A largely helical protein surface that mixes charged side chains with small hydrophobic patches poses a chemical problem: a binder must cover the patches without stranding the polar groups between them. Here the surface belongs to bacterial 2-amino-4-hydroxy-6-hydroxymethyldihydropteridine pyrophosphokinase, and the binder is a nanobody. All structures and binding changes are computed predictions, not laboratory measurements.

Target: MMSSKIAISMGGNIGCVEDNFHIAVEALCRAGISMINVSPVFSTAPVDCPPGTPDFHNAALTACCTMAPLELLDLCKQLEYAAGRPECYPRNAPRPLDLDIILYGDLVFEHDRLQIPHPRALERRFVLEPLAAIAPEWIFPTTGLTVKQHFERLSMNR

Starting nanobody: QVQLVESGGGVVQTGDSLMLSCTVSGHISIIYAAGWFRQTPRKQREFVAAISWDSGSTIYGNSVKGRFTVSRDNAKNMVYLRMNSLKPEDTAVYFCAVTLIDVPDLGDEGGYIYWGQGTQVTVSS

The predicted pose of the binder on its target:
């Protein structure tokens, strides 16, 4: 079966964020996602916020995937749901885990539910910084530029 | 993705037994657990039973415990619900559904991502 290299951005600011990332990685592995490499966690303290506002945490992972793009999306949505739901009774709650598909091989994918590359990834330091730490030479197919090149461009435009 | 088709529904009498089947197709290897839910004329979808795909562990809703059995046949990609001692209160549309992960509560319909279209079970007095 064909496998594709994927990049996923992980985020959260509520609950035990590192535990949620670990649980997500384990679930991805059980679903057949392989060769998972996880970036350091980058934390940003809240600024000018009420006391008790949680830090923002972000990481990226790269992996090999044989799931179709929409199947991978469905898996990510279930993981977000599980992290954000009460044990006994579901409620619409803040999501303590965000999983975004950033890259899927060289694919440019346009669908009502999913765009790949992620349409706002190139504007987001919290996506590019973690990904550059583990996959600086990966290429965005829409621009032909590497992750490192995009991260450097974004950093210059502060 | 995963497709689910229920079969085996019908009209039966109080005290009868019936077995529902759920044919599972598509990307089977990504399934963590399968569950059965039912919807009565009152519109609330009720948890009936669930089975973990790998371990075979089962859980049951309180209203069916002791009377219903969920099982699976991985060689045929089938999930079954055997319903014994049926009562008029068991009248409902029965749906099978699957999760892709170990959700916190297998009895919560919100944790299920792919659903069948349902099969009607009617239990006459």

Numbering is sequential along each chain, not by an antibody scheme. Initially the nanobody's CDR3 loop lies along target Asp74 to Ala82, while CDR1 meets target Met67 and Glu71. Each variant is made from the working design, the best so far.

The first variant has tyrosine in place of both Leu100 and Ile113. Both original residues rest against target Asp74 and Gln78, and Leu100 also meets target Leu75. Predicted binding deteriorates sharply. No reliable pose emerges, though the rings may be too bulky here. The starting design stays.

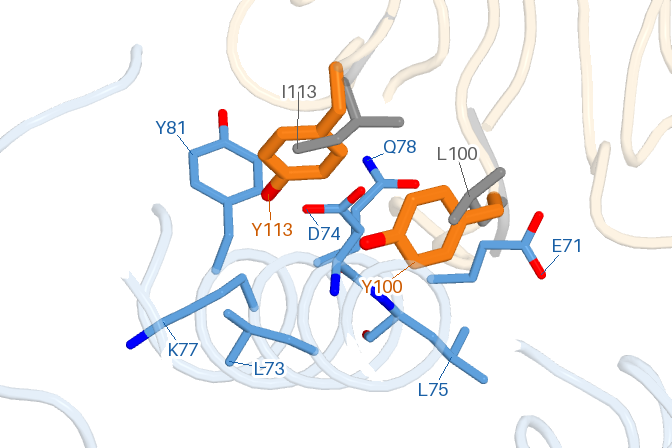
Tyrosine in place of Leu100 and Ile113, overlaid on the earlier pose near Asp74 and Gln78, with old side chains gray, new ones orange and target residues blue. These views use one predicted model apiece and draw its polar contacts as dashes; the text follows the consensus of the predictions, so the two can differ.

Next come serine in place of Thr99, glycine in place of Asp105 and phenylalanine in place of Gly111. Thr99 grazes target Gln78, Gly111 makes a backbone hydrogen bond to it, and Asp105 has no lasting contact. The result is a tighter predicted binder and becomes the working design. Phe111 keeps the bond and adds packing against target Tyr81, Ala82, Arg85 and Cys88, while Ser99 and Gly105 hardly engage. The ring probably helps by covering more surface, although its effect is not isolated.

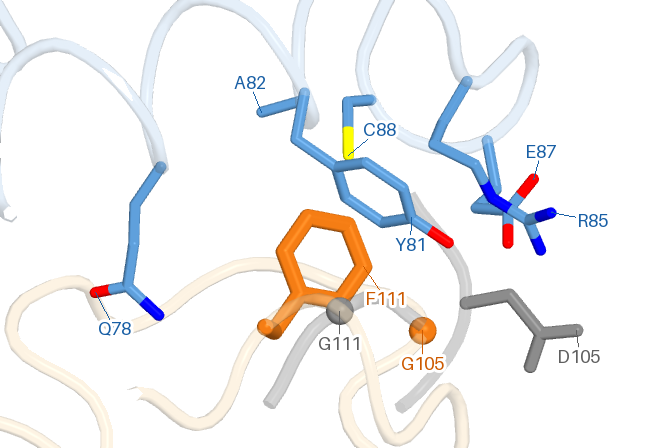
Phenylalanine in place of Gly111 and glycine in place of Asp105, with target Tyr81, Arg85 and Glu87.

Arginine in place of Pro104 and isoleucine in place of Asp108 now accompany leucine in place of that Phe111. Pro104 brushes target Glu87 and Cys88; Asp108 hydrogen-bonds to target Tyr81 and forms a salt bridge with Arg85. This form is predicted to grip far less tightly and is dropped. Its placement is uncertain, but losing both the ring and the charge pair is plausibly costly.

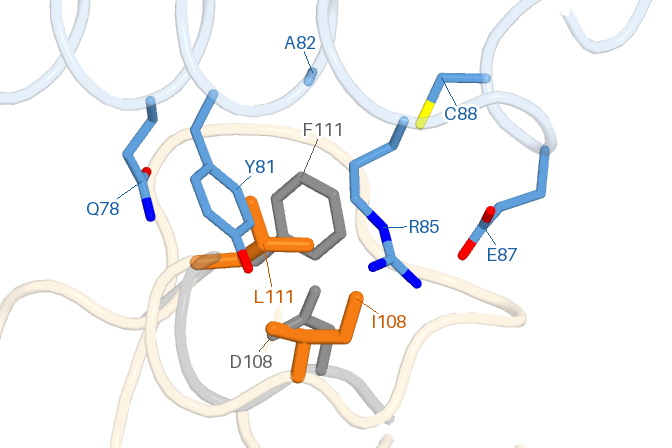
Leucine in place of Phe111 and isoleucine in place of Asp108, overlaid near target Tyr81 and Arg85.

Another variant has valine in place of Ile31, phenylalanine in place of Gly110 and leucine in place of Ile113. Ile31 has no steady partner, Gly110 skims target Gln78 and Tyr81, and Ile113 contacts target Asp74 and Gln78. Given these mutations, the nanobody is expected to bind better, and all are carried forward. Phe110 lies against target Lys77, Gln78 and Tyr81, with a backbone hydrogen bond to Gln78, and Leu113 retains Asp74. The pose shifts: binder Ser29 and Val31 gain backbone bonds to target Arg30, while binder His27 leaves target Glu71. The added aromatic packing may outweigh that loss.

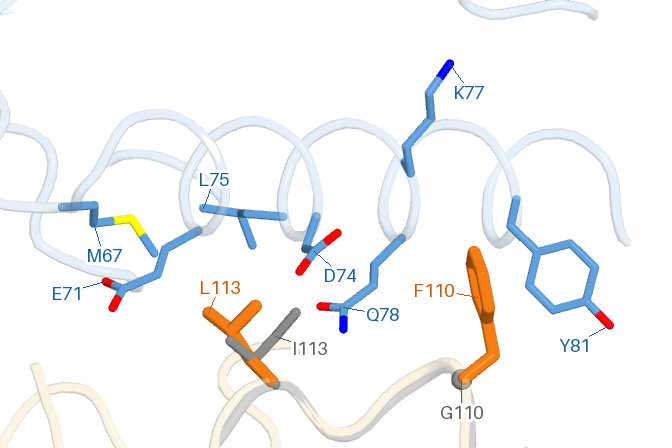
Leucine in place of Ile113 and phenylalanine in place of Gly110, with the old binder overlaid on the new pose near target Asp74, Lys77 and Tyr81.

Consider asparagine in place of Phe110, tyrosine in place of Phe111 and isoleucine in place of Leu113. Both rings touch target Gln78 and Tyr81, and the leucine touches Asp74. Modelled binding deteriorates greatly, so the working design stands. Asn110 hydrogen-bonds to target Tyr81 but misses Lys77, Tyr111 lacks the packing on target Arg85, and the pose shifts again. A new hydrogen bond apparently cannot make up for the lost contacts.

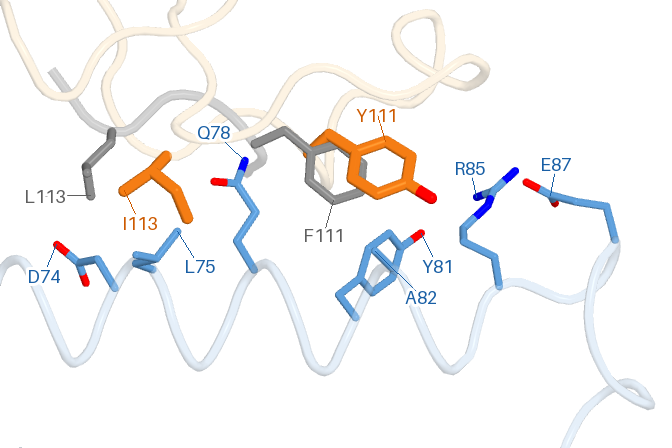
Tyrosine in place of Phe111 and isoleucine in place of Leu113, with target Asp74, Gln78 and Tyr81.

Histidine in place of Tyr32 is evaluated with phenylalanine in place of Leu113 and arginine in place of Tyr114. On the target, Tyr32 grazes Arg30, Leu113 meets Asp74, and Tyr114 both packs against and hydrogen-bonds to Glu71. The result is a much looser predicted binder, set aside without a dependable pose. Arginine could pair with glutamate, but charge may be no substitute for the tyrosine's fit.

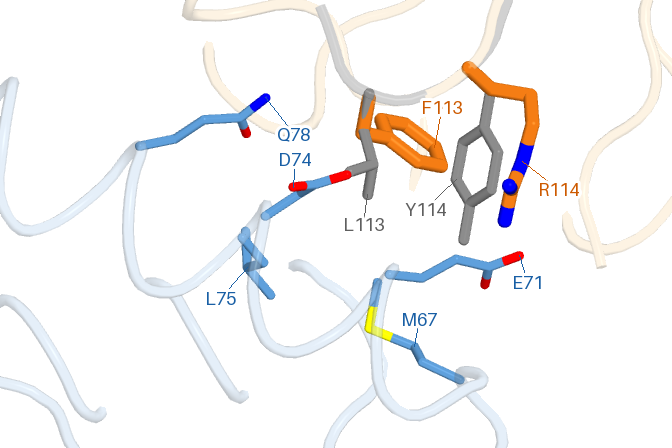
Phenylalanine in place of Leu113 and arginine in place of Tyr114, overlaid near target Glu71 and Asp74.

The next variant has leucine in place of Val103, asparagine in place of Asp108 and lysine in place of Tyr114. Val103 skims target Ala82 and Cys88, Asp108 holds target Tyr81 and Arg85, and Tyr114 holds target Glu71. This form grips far less tightly in the prediction and is discarded. It cannot be placed with confidence, perhaps partly because neutral asparagine forfeits the salt bridge.

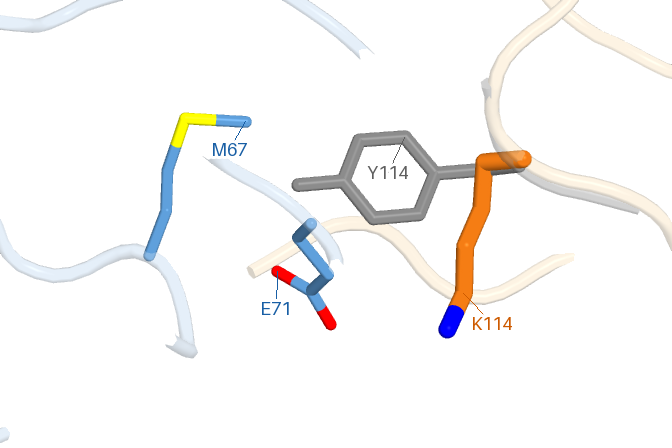
Lysine in place of Tyr114, overlaid near target Met67 and Glu71.

Valine in place of Ile30 is paired with glutamate in place of Asp54. Ile30 makes a backbone hydrogen bond to target Arg30 and rests on target Ala31; Asp54 only brushes that arginine. With this pair, the nanobody is predicted to bind better, and it becomes the working design. Val30 keeps both interactions and Glu54 has no stable contact, so the contacts do not explain the gain.

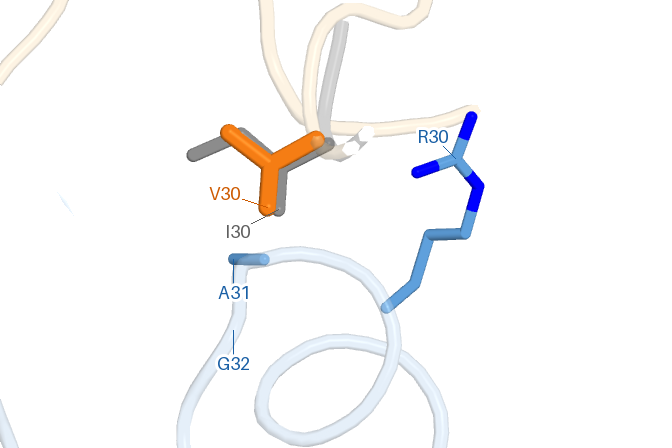
Valine in place of Ile30, with target Arg30, Ala31 and Gly32.

Glutamine in place of Asp108 and asparagine in place of Tyr114 alter the partners of target Tyr81, Arg85 and Glu71. Computed binding deteriorates steeply, and neither mutation is kept. No trustworthy pose results. Amides can still hydrogen-bond, which suggests that the charge, the ring or both matter.

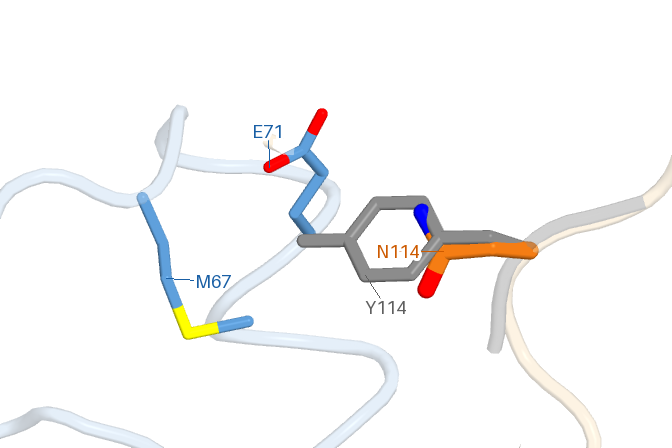
Asparagine in place of Tyr114, overlaid near target Met67 and Glu71.

Now take phenylalanine in place of Leu100, valine in place of Phe110 and threonine in place of Leu113. On the target, Leu100 touches Ala31, Phe110 spans Lys77, Gln78 and Tyr81, and Leu113 meets Asp74. The modelled binder is far looser and is dropped. With no credible pose, one can only infer that the shorter side chains cover too little, or that Phe100 crowds its site.

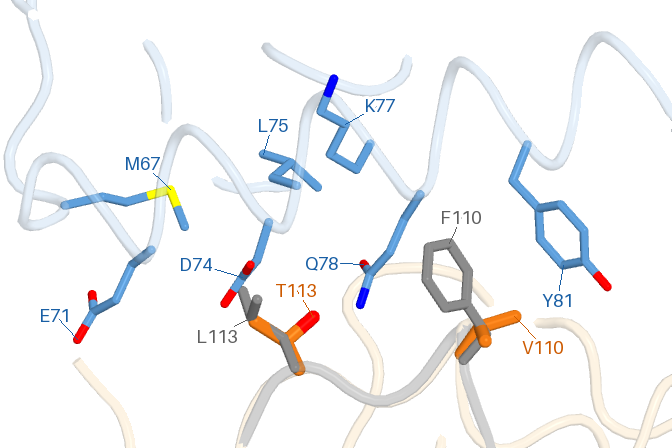
Valine in place of Phe110 and threonine in place of Leu113, overlaid near target Asp74, Lys77 and Tyr81.

Lysine in place of both Leu100 and Tyr112 comes with tyrosine in place of Phe111. Leu100 sits on target Ala31, Tyr112 grazes target Gln78, and Phe111 covers target Tyr81, Ala82 and Arg85. This form is expected to grip much less tightly and is not retained. Its pose is unresolved; burying a charge or hydroxyl at a nonpolar contact may be responsible.

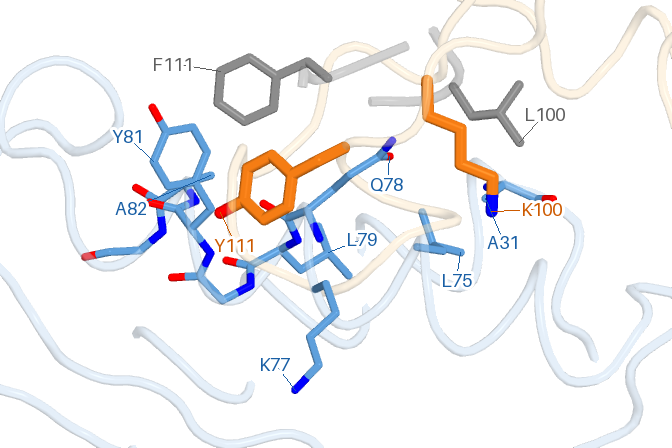
Tyrosine in place of Phe111 and lysine in place of Leu100, overlaid near target Ala31, Tyr81 and Ala82.

Another combination is serine in place of Val30, tryptophan in place of Val31 and asparagine in place of Leu113. Val30 engages target Arg30 and Ala31, Val31 skims that arginine, and Leu113 lies on target Asp74. So mutated, the nanobody is predicted to bind far worse, leaving the working design unchanged. Asn113 hydrogen-bonds to target Gln78, but Ser30 scarcely reaches the target and Trp31 finds no steady partner. Binder Asp108 and Tyr114 also lose hydrogen bonds, suggesting that the disturbance spreads.

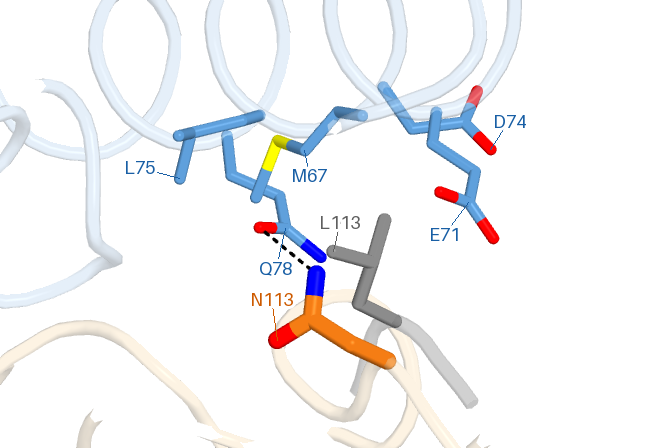
Asparagine in place of Leu113, with target Glu71, Asp74 and Gln78.

Phenylalanine in place of Ser29 joins glycine in place of Val30. Ser29 brushes target Arg30, while Val30 bonds to it and covers target Ala31. Predicted binding deteriorates severely, and the pair is dropped. Both new residues merely graze the arginine. Glycine has no side chain to cover the alanine, and its flexibility may undo the backbone bond.

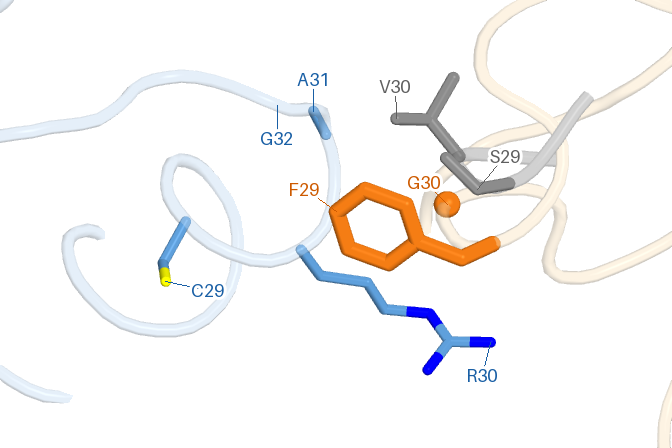
Glycine in place of Val30 and phenylalanine in place of Ser29, with target Arg30 and Ala31.

Alanine in place of Ser29 is evaluated with arginine in place of both Phe111 and Leu113. On the target, Ser29 skims Arg30, Phe111 covers Tyr81, Ala82 and Arg85, and Leu113 meets Asp74. The computed result is a far looser binder, which is set aside. No pose is convincing, though Arg111 might be repelled by target Arg85.

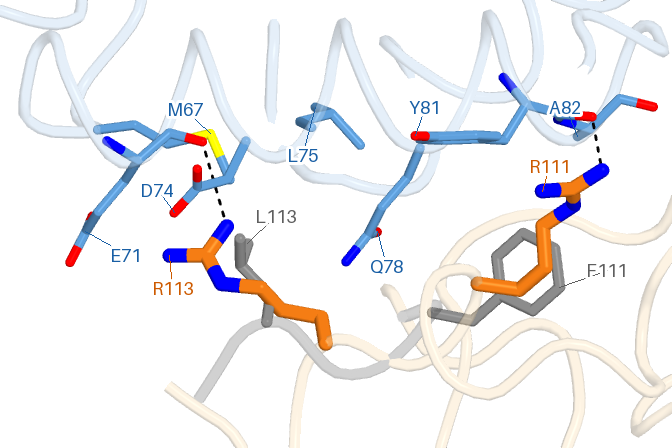
Arginine in place of Leu113 and Phe111, with target Asp74, Tyr81 and Ala82.

Lysine in place of Pro104 accompanies glutamate in place of Phe110 and arginine in place of Tyr114. Pro104 rests on target Cys88, Phe110 on target Lys77, Gln78 and Tyr81, and Tyr114 on target Glu71. This form is predicted to grip far less tightly and is discarded. It has no reliable pose; flexible charged side chains probably replace ring packing poorly, even near opposite charges.

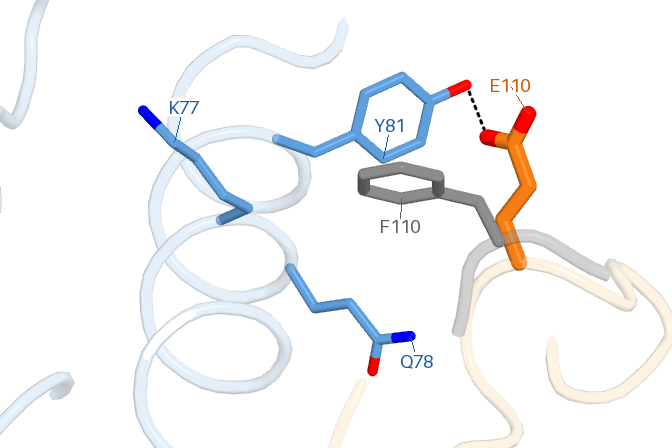
Glutamate in place of Phe110, with target Lys77, Gln78 and Tyr81.

The best design overall carries Val30, Val31, Glu54, Ser99, Gly105, Phe110, Phe111 and Leu113. It is predicted to bind far better than the start, with a confidently modelled interface.

Final nanobody: QVQLVESGGGVVQTGDSLMLSCTVSGHISVVYAAGWFRQTPRKQREFVAAISWESGSTIYGNSVKGRFTVSRDNAKNMVYLRMNSLKPEDTAVYFCAVSLIDVPGLGDEFFYLYWGQGTQVTVSS

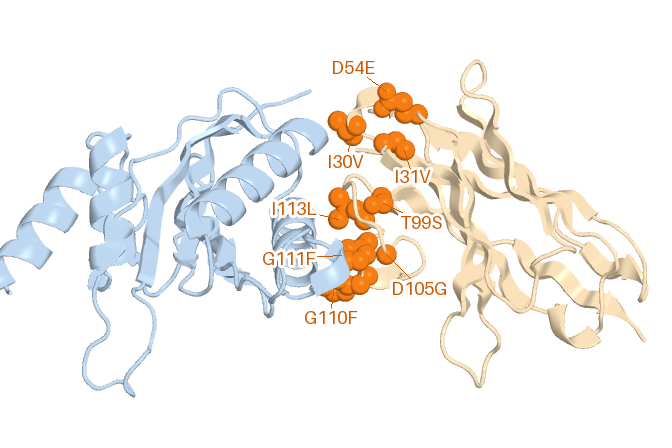
The final complex, with the target pale blue, the binder pale orange and side chains that differ from the start as orange spheres.

The predictions favor hydrophobic cover along the target's helix, flanked by polar anchors. Binder Phe110 and Phe111 share target Tyr81, while aliphatic Leu100, Ile101 and Leu113 cover target Ala31, Gln78, Leu79 and Asp74. The anchors are an acidic binder Asp108, for target Tyr81 and Arg85, and binder Tyr114, for target Glu71. At the edges, a small branched side chain at binder position 30 suits target Ala31, Pro104 meets target Cys88, and Gln1 reaches target Thr66 and Met67.

The predictions disfavor variants that put rings at binder positions 100 or 113, make the packing residues polar or charged, strip the side chain from position 30, or replace either anchor. Because every variant combines mutations, these preferences are inferred from recurring patterns rather than established one position at a time.